The site on this anti-sigma factor antagonist from Planctomycetota posed a problem of mixed chemistry. Its helices and loops presented leucine, isoleucine, methionine and phenylalanine among acidic and basic side chains, so a binder had to cover greasy surface without stranding the charges nearby. All structures and binding effects here were computed, and none was measured experimentally.

Target sequence: MKIESQKYNDVMVLRLQGDFTGETLKSLEDETSNAFAAKVSGIVLDMNKVVFMDSQALEYMVDLTEQCRENTRQLKLAGLDETCTKILELTGLLPQFDTYTELTEAVKSFA

Starting nanobody: QVQLVESGGGSVQAGGSLRLSCAASGSISSLFIIGWFRQAPGKEREGVAALSIDNGKPYYANSVKGRFTVSLDNAKNTVYLQMNSLKPEDTALYYCAAIGASPYSDYEYRWLDYWGQGTQVTVSA

Backbone model:
């Protein structure tokens, strides 16, 4: 999985590309740790180029949401495709996330 | 390919129990998530309960936690939804649904979704 990170004001945008799995999530853990160390007010995961997800990735997203909430930071998701949305709906997790169709909408939501 | 067939729906009084079954034809080991949606008349569908196939972890909507249990019988390729302490607001058409990997990894979508026909659950006051 490739990750591009960019900071917009107090928001860290992480653009994910490829497989989001337990085997590939270490780089995302490192980038989210860097975001916490940089004391950003929020994180946006851009999932527009995520093509595969497993159960460990799903659990990481839940854990990251709780970690952000406990540290007074916001987590937002952008670019969910139809299948990723169905996964979150079926598991009952979709209401726990702030989701946006476009990355720019997610970034603007912090203003 | 996977086909999903639901059964076990019916009518019950509030406080009663029902057990729904979702029989999967084909290899259930190729699935990622299998579980249940429901939709009441005039409402949007909602996820009810699901199982992650690779580790057996269950997921529940907040409205059913503690009352419903999802489980898998690998020998029968069947997912069960045990519904206890039923309430009138649980009245809905219950759909089995599953999401699994596409056999063709070079396509834009690496997932396929599968849906059952639905089984009616009616809970009277």
């Amino acid at each position: 999985m490739k990750i591009e990170s960019q900071k917009y004001n107090d928001v860290m945008v992480l653009r994910l590309q490829g497989d989001f799995t337990g085997e590939t999530l270490k780089s995302l853990e490192d980038e989210t740790s860097n975001a916490f160390a940089a004391k950003v007010s929020g994180i946006v995961l851009d999932m527009n180029k995520v093509v595969f997800m497993d159960s460990q990735a799903l659990e990481y997203m839940v854990d990251l949401t709780e970690q952000c909430r406990e540290n007074t930071r916001q987590l937002k998701l952008a670019g969910l495709d139809e299948t990723c949305t169905k996964i979150l709906e079926l598991t009952g997790l979709l209401p726990q996330f702030d989701t946006y169709t476009e990355l720019t909408e997610a970034v603007k939501s912090f203003a | 390919q996977v086909q999903l067939v639901e059964s076990g729906g019916g009518s019950v009084q509030a406080g009663g129990s029902l057990r729904l079954s979702c029989a999967a034809s084909g290899s259930i080991s190729s699935l990622f998530i299998i579980g249940w949606f429901r939709q009441a008349p005039g409402k949007e569908r909602e996820g009810v309960a699901a199982l992650s196939i690779d580790n057996g972890k269950p997921y529940y909507a907040n409205s059913v936690k503690g009352r419903f249990t999802v489980s898998l019988d690998n020998a029968k390729n069947t997912v069960y939804l045990q519904m206890n302490s039923l309430k009138p607001e649980d009245t809905a058409l219950y759909y089995c649904a599953a999401i699994g990997a596409s056999p063709y990894s070079d396509y834009e979508y690496r997932w396929l979704d599968y849906w059952g026909q639905g089984t009616q659950v009616t809970v009277s006051a």

Numbering runs sequentially along each chain, with no antibody scheme. Every edit was made in the binder, and each mutant was compared with the parent, the best design up to that point.

## Mutant 1

The G35P, Y59H, R110L variant was predicted to lose much of its affinity. In CDR2, Tyr59 had packed against the target's Leu58, Thr91 and Leu93 and hydrogen-bonded to its Glu59. In CDR3, Arg110 had paired with target Asp19, which leucine cannot do, while Gly35 in CDR1 had only grazed target Leu90. No reliable pose emerged, and the edits could not be judged separately.

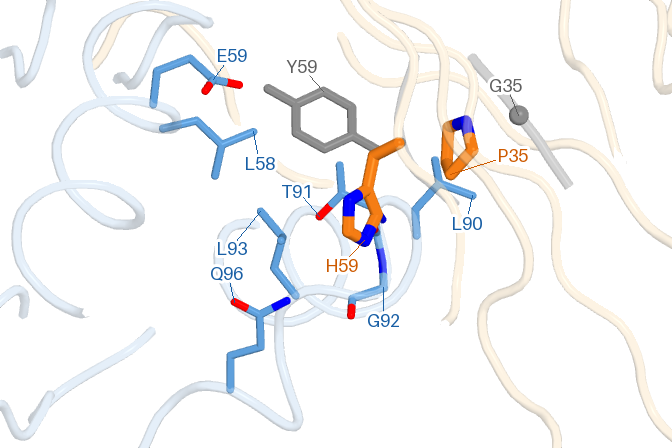
Y59H and G35P overlaid on the parent's pose near target Leu58, Glu59 and Leu90, with old side chains gray, new ones orange and target residues blue. Dashes in these pictures mark polar contacts in a single prediction; the discussion ignores those that don't recur across predictions.

## Mutant 2

G35I, S52H and R110N together were expected to weaken binding severely. Gly35 and CDR2's Ser52, marginal neighbours of target Leu90 and Ser55 respectively, both grew, and Arg110 again lost its charge. Crowding or the missing salt bridge may have mattered, but the placement was too uncertain to tell.

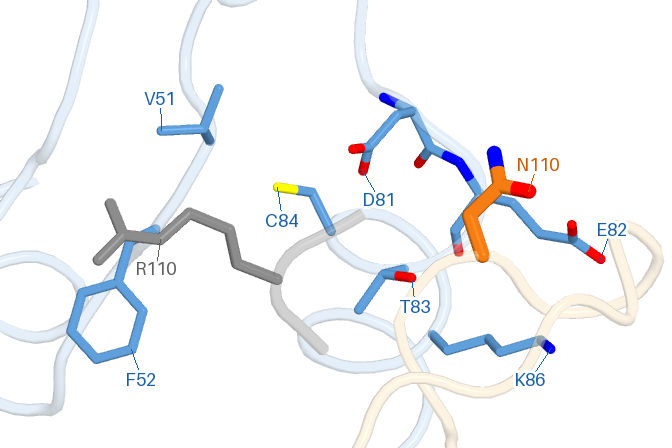
R110N overlaid on the parent's pose near target Val51, Phe52 and Thr83.

## Mutant 3

Basically, F32P, S52F and K57P pushed predicted binding downward. Phe32 in CDR1 had covered the target's Met53, Asp54, Ser55 and Ile87, and Lys57 in CDR2 had formed a salt bridge with its Glu59. Prolines removed that ring and that charge and may have distorted both loops. With no dependable pose, the effect of enlarging Ser52 stayed unknown.

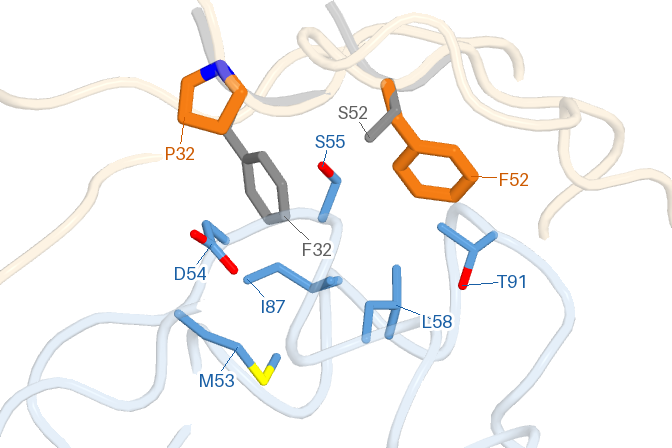
F32P and S52F overlaid on the parent's pose near target Met53, Ser55 and Ile87.

## Mutant 4

Following I33G and G35A, the binder was predicted to hold the target far less tightly. Ile33 in CDR1 had rested on target Leu90 and Thr91. Glycine probably left that surface uncovered, though the added methyl at position 35 could also have interfered. The complex could not be modelled with confidence.

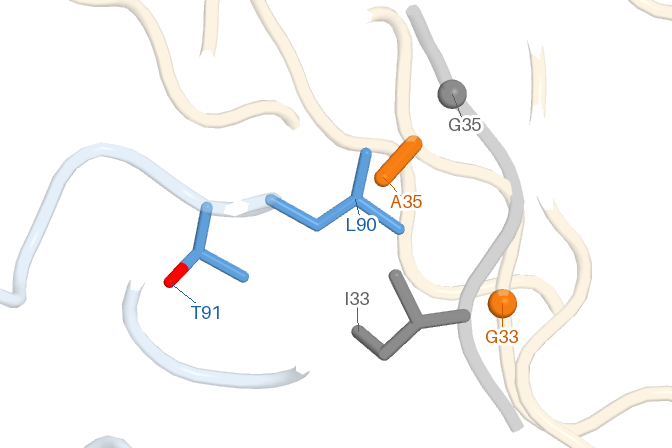
I33G and G35A overlaid on the parent's pose near target Leu90 and Thr91.

## Mutant 5

The F32M, N55A, W111L variant lost a great deal of computed affinity. Trp111 in CDR3 had lain against the target's Phe52, Met53, Thr83 and Ile87, sharing part of that patch with Phe32. Asn55 in CDR2 had hardly reached target Ser55. Losing both aromatics was a plausible cause, but no trustworthy pose was available to check it.

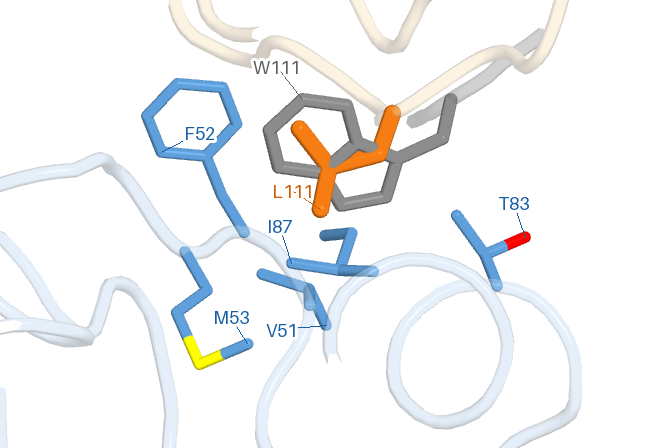
W111L with target Phe52, Met53, Thr83 and Ile87.

## Mutant 6

D113R was expected to weaken binding sharply. Asp113 in CDR3 had formed a salt bridge with target Lys86, and the edit put a positive charge in its place. The mutant found no convincing pose, suggesting that this parent could not make up for the lost pairing.

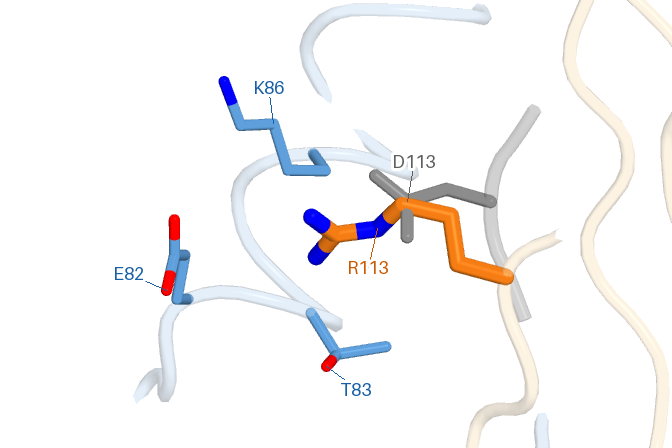
D113R with target Glu82, Thr83 and Lys86.

## Mutant 7

In short, Y109R pushed predicted binding upward. Tyr109 in CDR3 had only brushed target Asp81, whereas Arg109 formed a salt bridge with the target's Asp19 and packed on its Phe52. Arginine's long stem and charged tip seemed to suit an acid beside an aromatic ring, although Trp111 slipped off target Met53. This mutant became the parent.

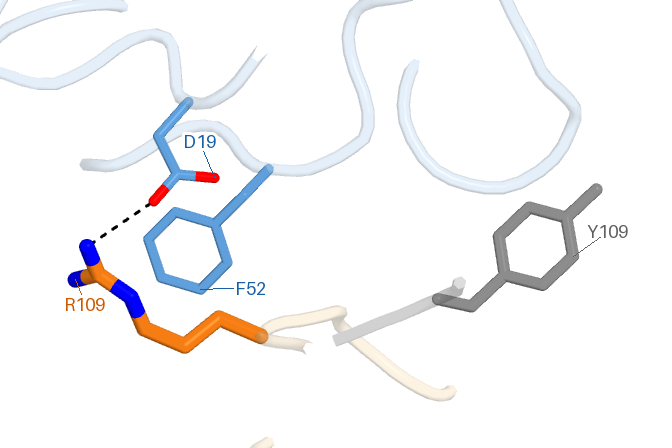
Y109R near target Asp19 and Phe52, with the old binder overlaid on the new pose.

## Mutant 8

Following S52Y, Y59F and D113R, the binder was predicted to grip the target far more tightly. Where Ser52 had scarcely made contact, Tyr52 hydrogen-bonded to the backbone of target Met53 and packed along that residue, Asp54, Ser55 and Leu58. Phe32 moved off this stretch and onto target Phe52. Phe59 gave up the hydrogen bond to target Glu59 but packed more broadly, across the target's Ser55, Leu58, Glu59, Thr91 and Leu93.

Arg113 exchanged the salt bridge to target Lys86 for one to target Glu82, and hydrogen-bonded to the neighbouring Thr83. D113R alone had fared badly in an earlier parent, so it was either helped by its new context or outweighed by the other edits. All three were carried forward.

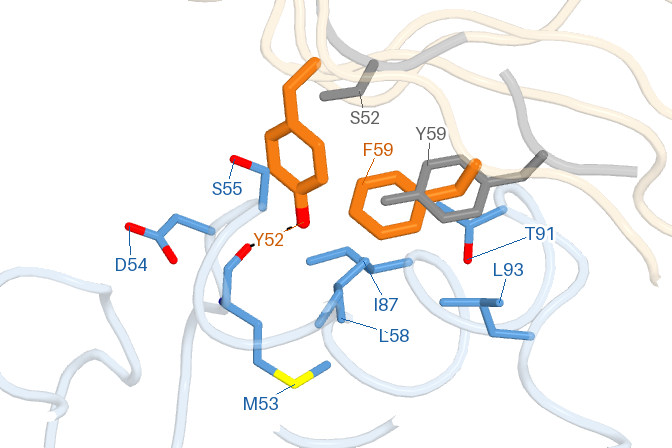
Y59F and S52Y with target Met53, Ser55, Leu58 and Leu93.

## Mutant 9

The A50S, Y52T variant showed a large drop in predicted affinity. Ala50 in CDR2 had touched target Leu90 and Thr91, and serine kept only Leu90. Thr52 touched just target Ser55 and lacked the backbone hydrogen bond, while Phe59 also lost some packing. Phe32 returned to target Met53 and Asp54, apparently without making up the deficit.

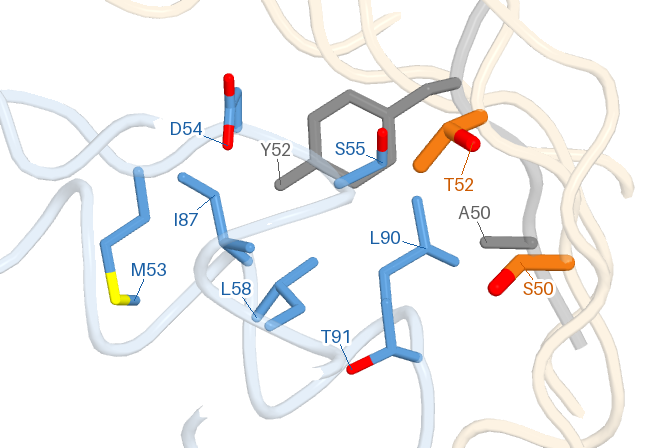
Y52T and A50S with target Met53, Ser55, Leu90 and Thr91.

## Mutant 10

A50L was expected to impair binding greatly. Alanine's methyl group had already reached target Leu90 and Thr91, so leucine was probably too bulky despite its suitable chemistry. That remained an inference, since no secure pose was obtained.

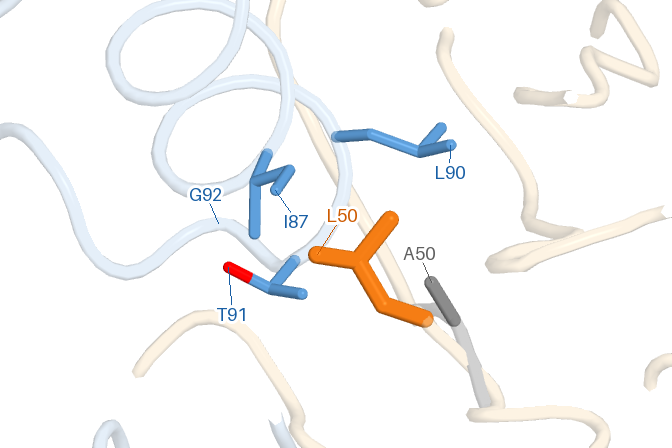
A50L overlaid on the parent's pose near target Ile87, Leu90 and Thr91.

## Mutant 11

Essentially, Y52S and R113K drove computed binding far downward, leaving the pose unresolved. Serine lacked the ring and reach that Tyr52 had used at target Met53. Lysine kept the charge with which Arg113 had engaged target Glu82, but offered fewer hydrogen-bonding options. Either loss could have been responsible.

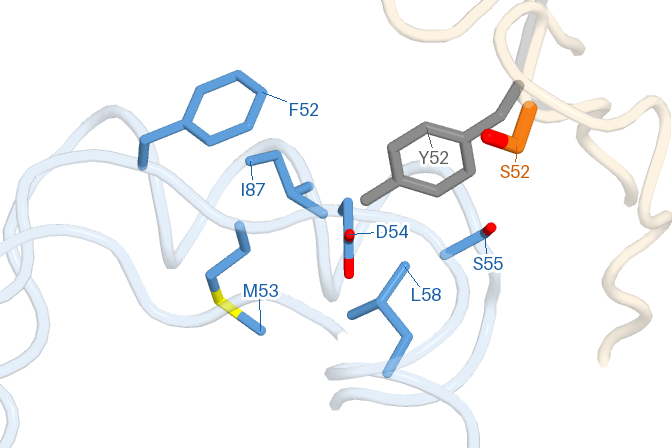
Y52S with target Met53, Asp54, Ser55 and Leu58.

## Mutant 12

Following F32T, Y52W and F59N, the binder was predicted to attach much more weakly. Small polar residues replaced the rings that had covered target Phe52 and the patch around target Leu58 and Leu93. Tryptophan kept binder position 52 aromatic, but was larger and had no hydroxyl. No credible pose was found to separate these effects.

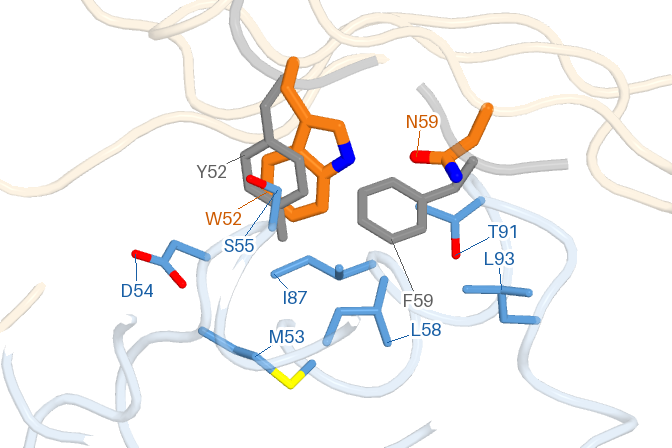
Y52W and F59N with target Met53, Leu58, Thr91 and Leu93.

## Mutant 13

The Y52E variant suffered a steep loss of predicted affinity and had no reliable pose. This edit isolated the tyrosine and showed that the parent depended on it. Glutamate offered no ring to pack on target Leu58, could not donate a hydrogen bond to the target's Met53 backbone, and may have been repelled by its Asp54.

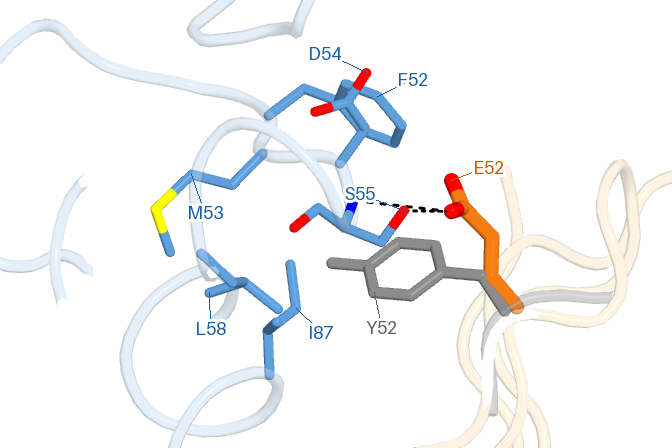
Y52E with target Met53, Asp54, Ser55 and Leu58.

## Mutant 14

I33L and W111F together were expected to improve binding. Leu33 kept isoleucine's contacts with target Ile87 and Leu90 and added Thr91. Phe111 still packed on target Phe52 and Thr83 and gained a backbone hydrogen bond to target Lys86. Elsewhere, framework Asn62 met target Gln96, Ala97 met target Leu90, and Arg113 paired with target Glu89. The pair may have let the binder seat more closely, and both edits entered the parent.

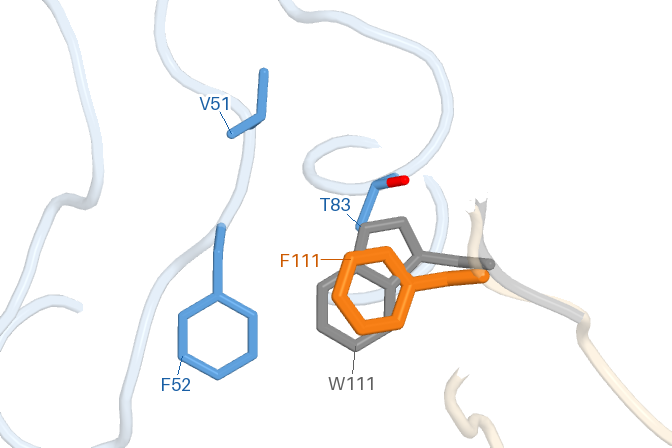
W111F with target Val51, Phe52 and Thr83.

## Mutant 15

Basically, L33V, A50N and Y52V sent predicted binding far downward. Leu33 and Ala50 had both packed on target Leu90 and Thr91; one was now shorter and the other larger and polar. Valine also could not reproduce Tyr52's hydrogen bond to the target backbone. Without a dependable pose, no single cause stood out.

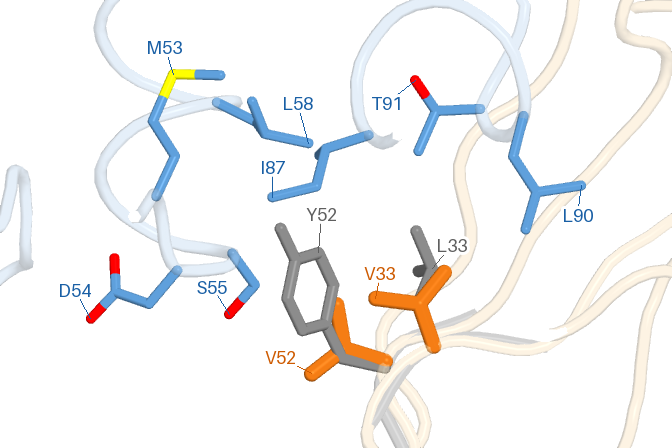
Y52V and L33V overlaid on the parent's pose near target Met53, Leu58, Ile87 and Leu90.

## Mutant 16

Following L33V, I34L and F111I, the binder was predicted to bind far less tightly. Val33 retained target Leu90 but lost Ile87 and Thr91. In CDR1, Ile34 had skimmed that same leucine, and Leu34 made no consistent contact. Ile111 lay against the target's Glu82, Thr83 and Lys86, losing its Phe52 and the backbone hydrogen bond. Thinner hydrophobic coverage was the likely shared cost.

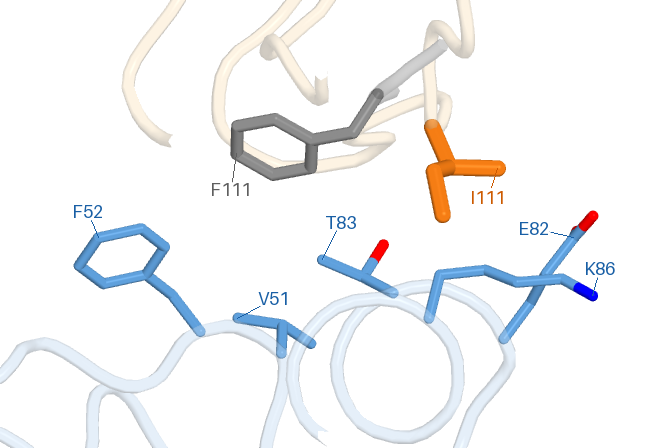
F111I with target Phe52, Glu82, Thr83 and Lys86.

## Mutant 17

The A97F variant lost much of its modelled affinity. At the base of CDR3, phenylalanine touched only target Leu90, as alanine had. Arg113 gained a salt bridge to target Glu82, but Leu33 lost target Thr91 and Asn62 lost target Gln96. The larger side chain may have wedged the surfaces apart.

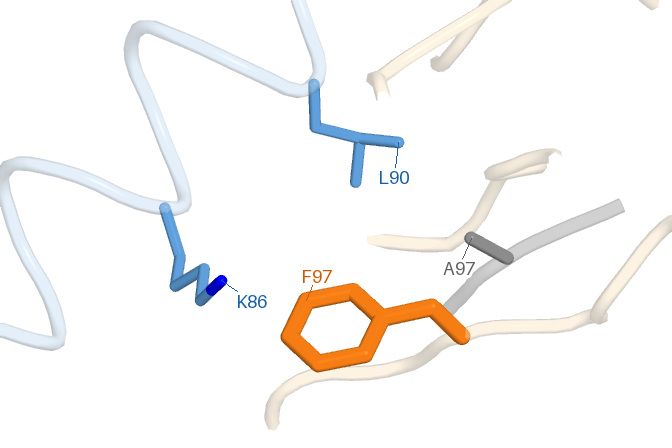
A97F with target Lys86 and Leu90.

## Mutant 18

F32Q was expected to weaken binding. Glutamine stayed on target Phe52 but lost Ile87, a nonpolar partner better suited to a ring. Asn62 left target Gln96, Arg113 lost its salt bridge to target Glu89, and framework Arg45 came near the like-charged target Lys86. Small packing gains by Tyr52 and Arg113 apparently did not compensate.

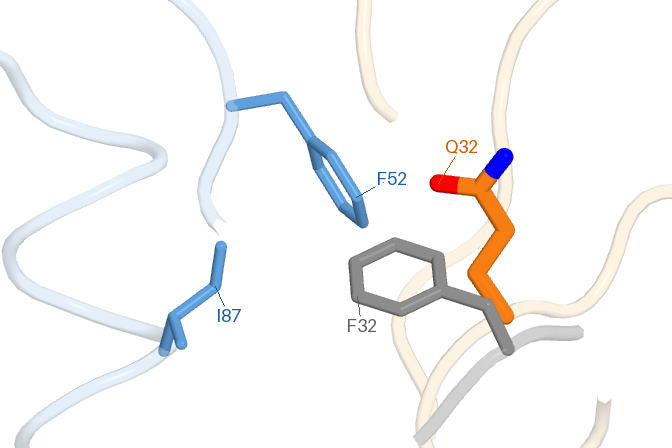
F32Q with target Phe52 and Ile87.

## Mutant 19

In short, F59P pushed predicted binding steeply downward, and no well-defined pose remained. Phe59 had spread across the target's Ser55, Leu58, Glu59, Thr91 and Leu93. Proline could not cover that area and may also have disturbed the binder's backbone.

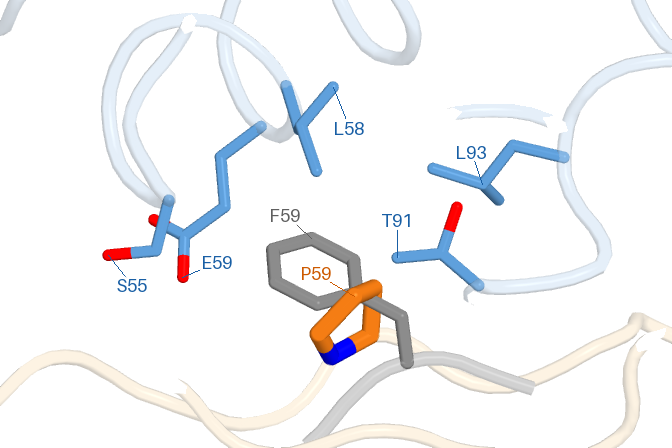
F59P with target Ser55, Leu58, Glu59, Thr91 and Leu93.

## What the target favored

The best design was mutant 14, carrying I33L, S52Y, Y59F, Y109R, W111F and D113R. It was predicted to bind far better than the starting nanobody, with a confidently modelled interface.

Final sequence: QVQLVESGGGSVQAGGSLRLSCAASGSISSLFLIGWFRQAPGKEREGVAALYIDNGKPFYANSVKGRFTVSLDNAKNTVYLQMNSLKPEDTALYYCAAIGASPYSDYERRFLRYWGQGTQVTVSA

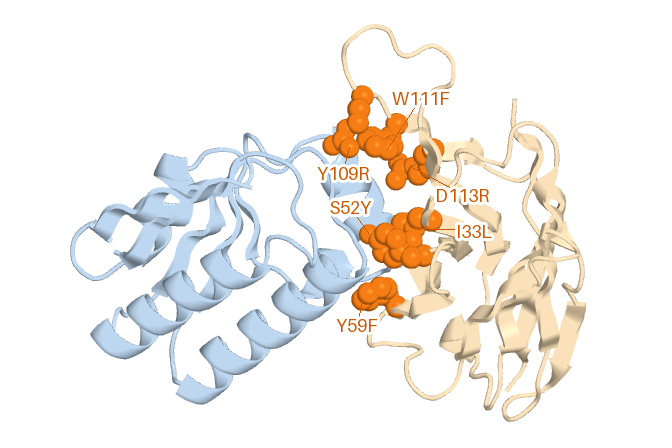
The whole final complex, with the target pale blue, the binder pale orange and side chains that differ from the start as orange spheres.

The predictions favored closely fitted hydrophobic coverage of the target's Ile87, Leu90 and Thr91. Binder Leu33, Phe37 and Ile99 supplied much of it, with small alanines at positions 50 and 97. Aromatics flanked this core: binder Phe32 and Phe111 on target Phe52, binder Phe59 over target Leu58 and Leu93, and binder Tyr52 combining packing with a hydrogen bond to the target's Met53 backbone.

Around the rim, the models favored basic side chains facing the target's acids: Arg109 at Asp19, Lys57 at Glu59 and, only alongside other edits, Arg113 at Glu82 or Glu89. They disfavored bulk at binder positions 50 and 97, an acid at 52, a polar replacement for the ring at 32, proline at 59, and reversing the charge at 113 in the starting design alone.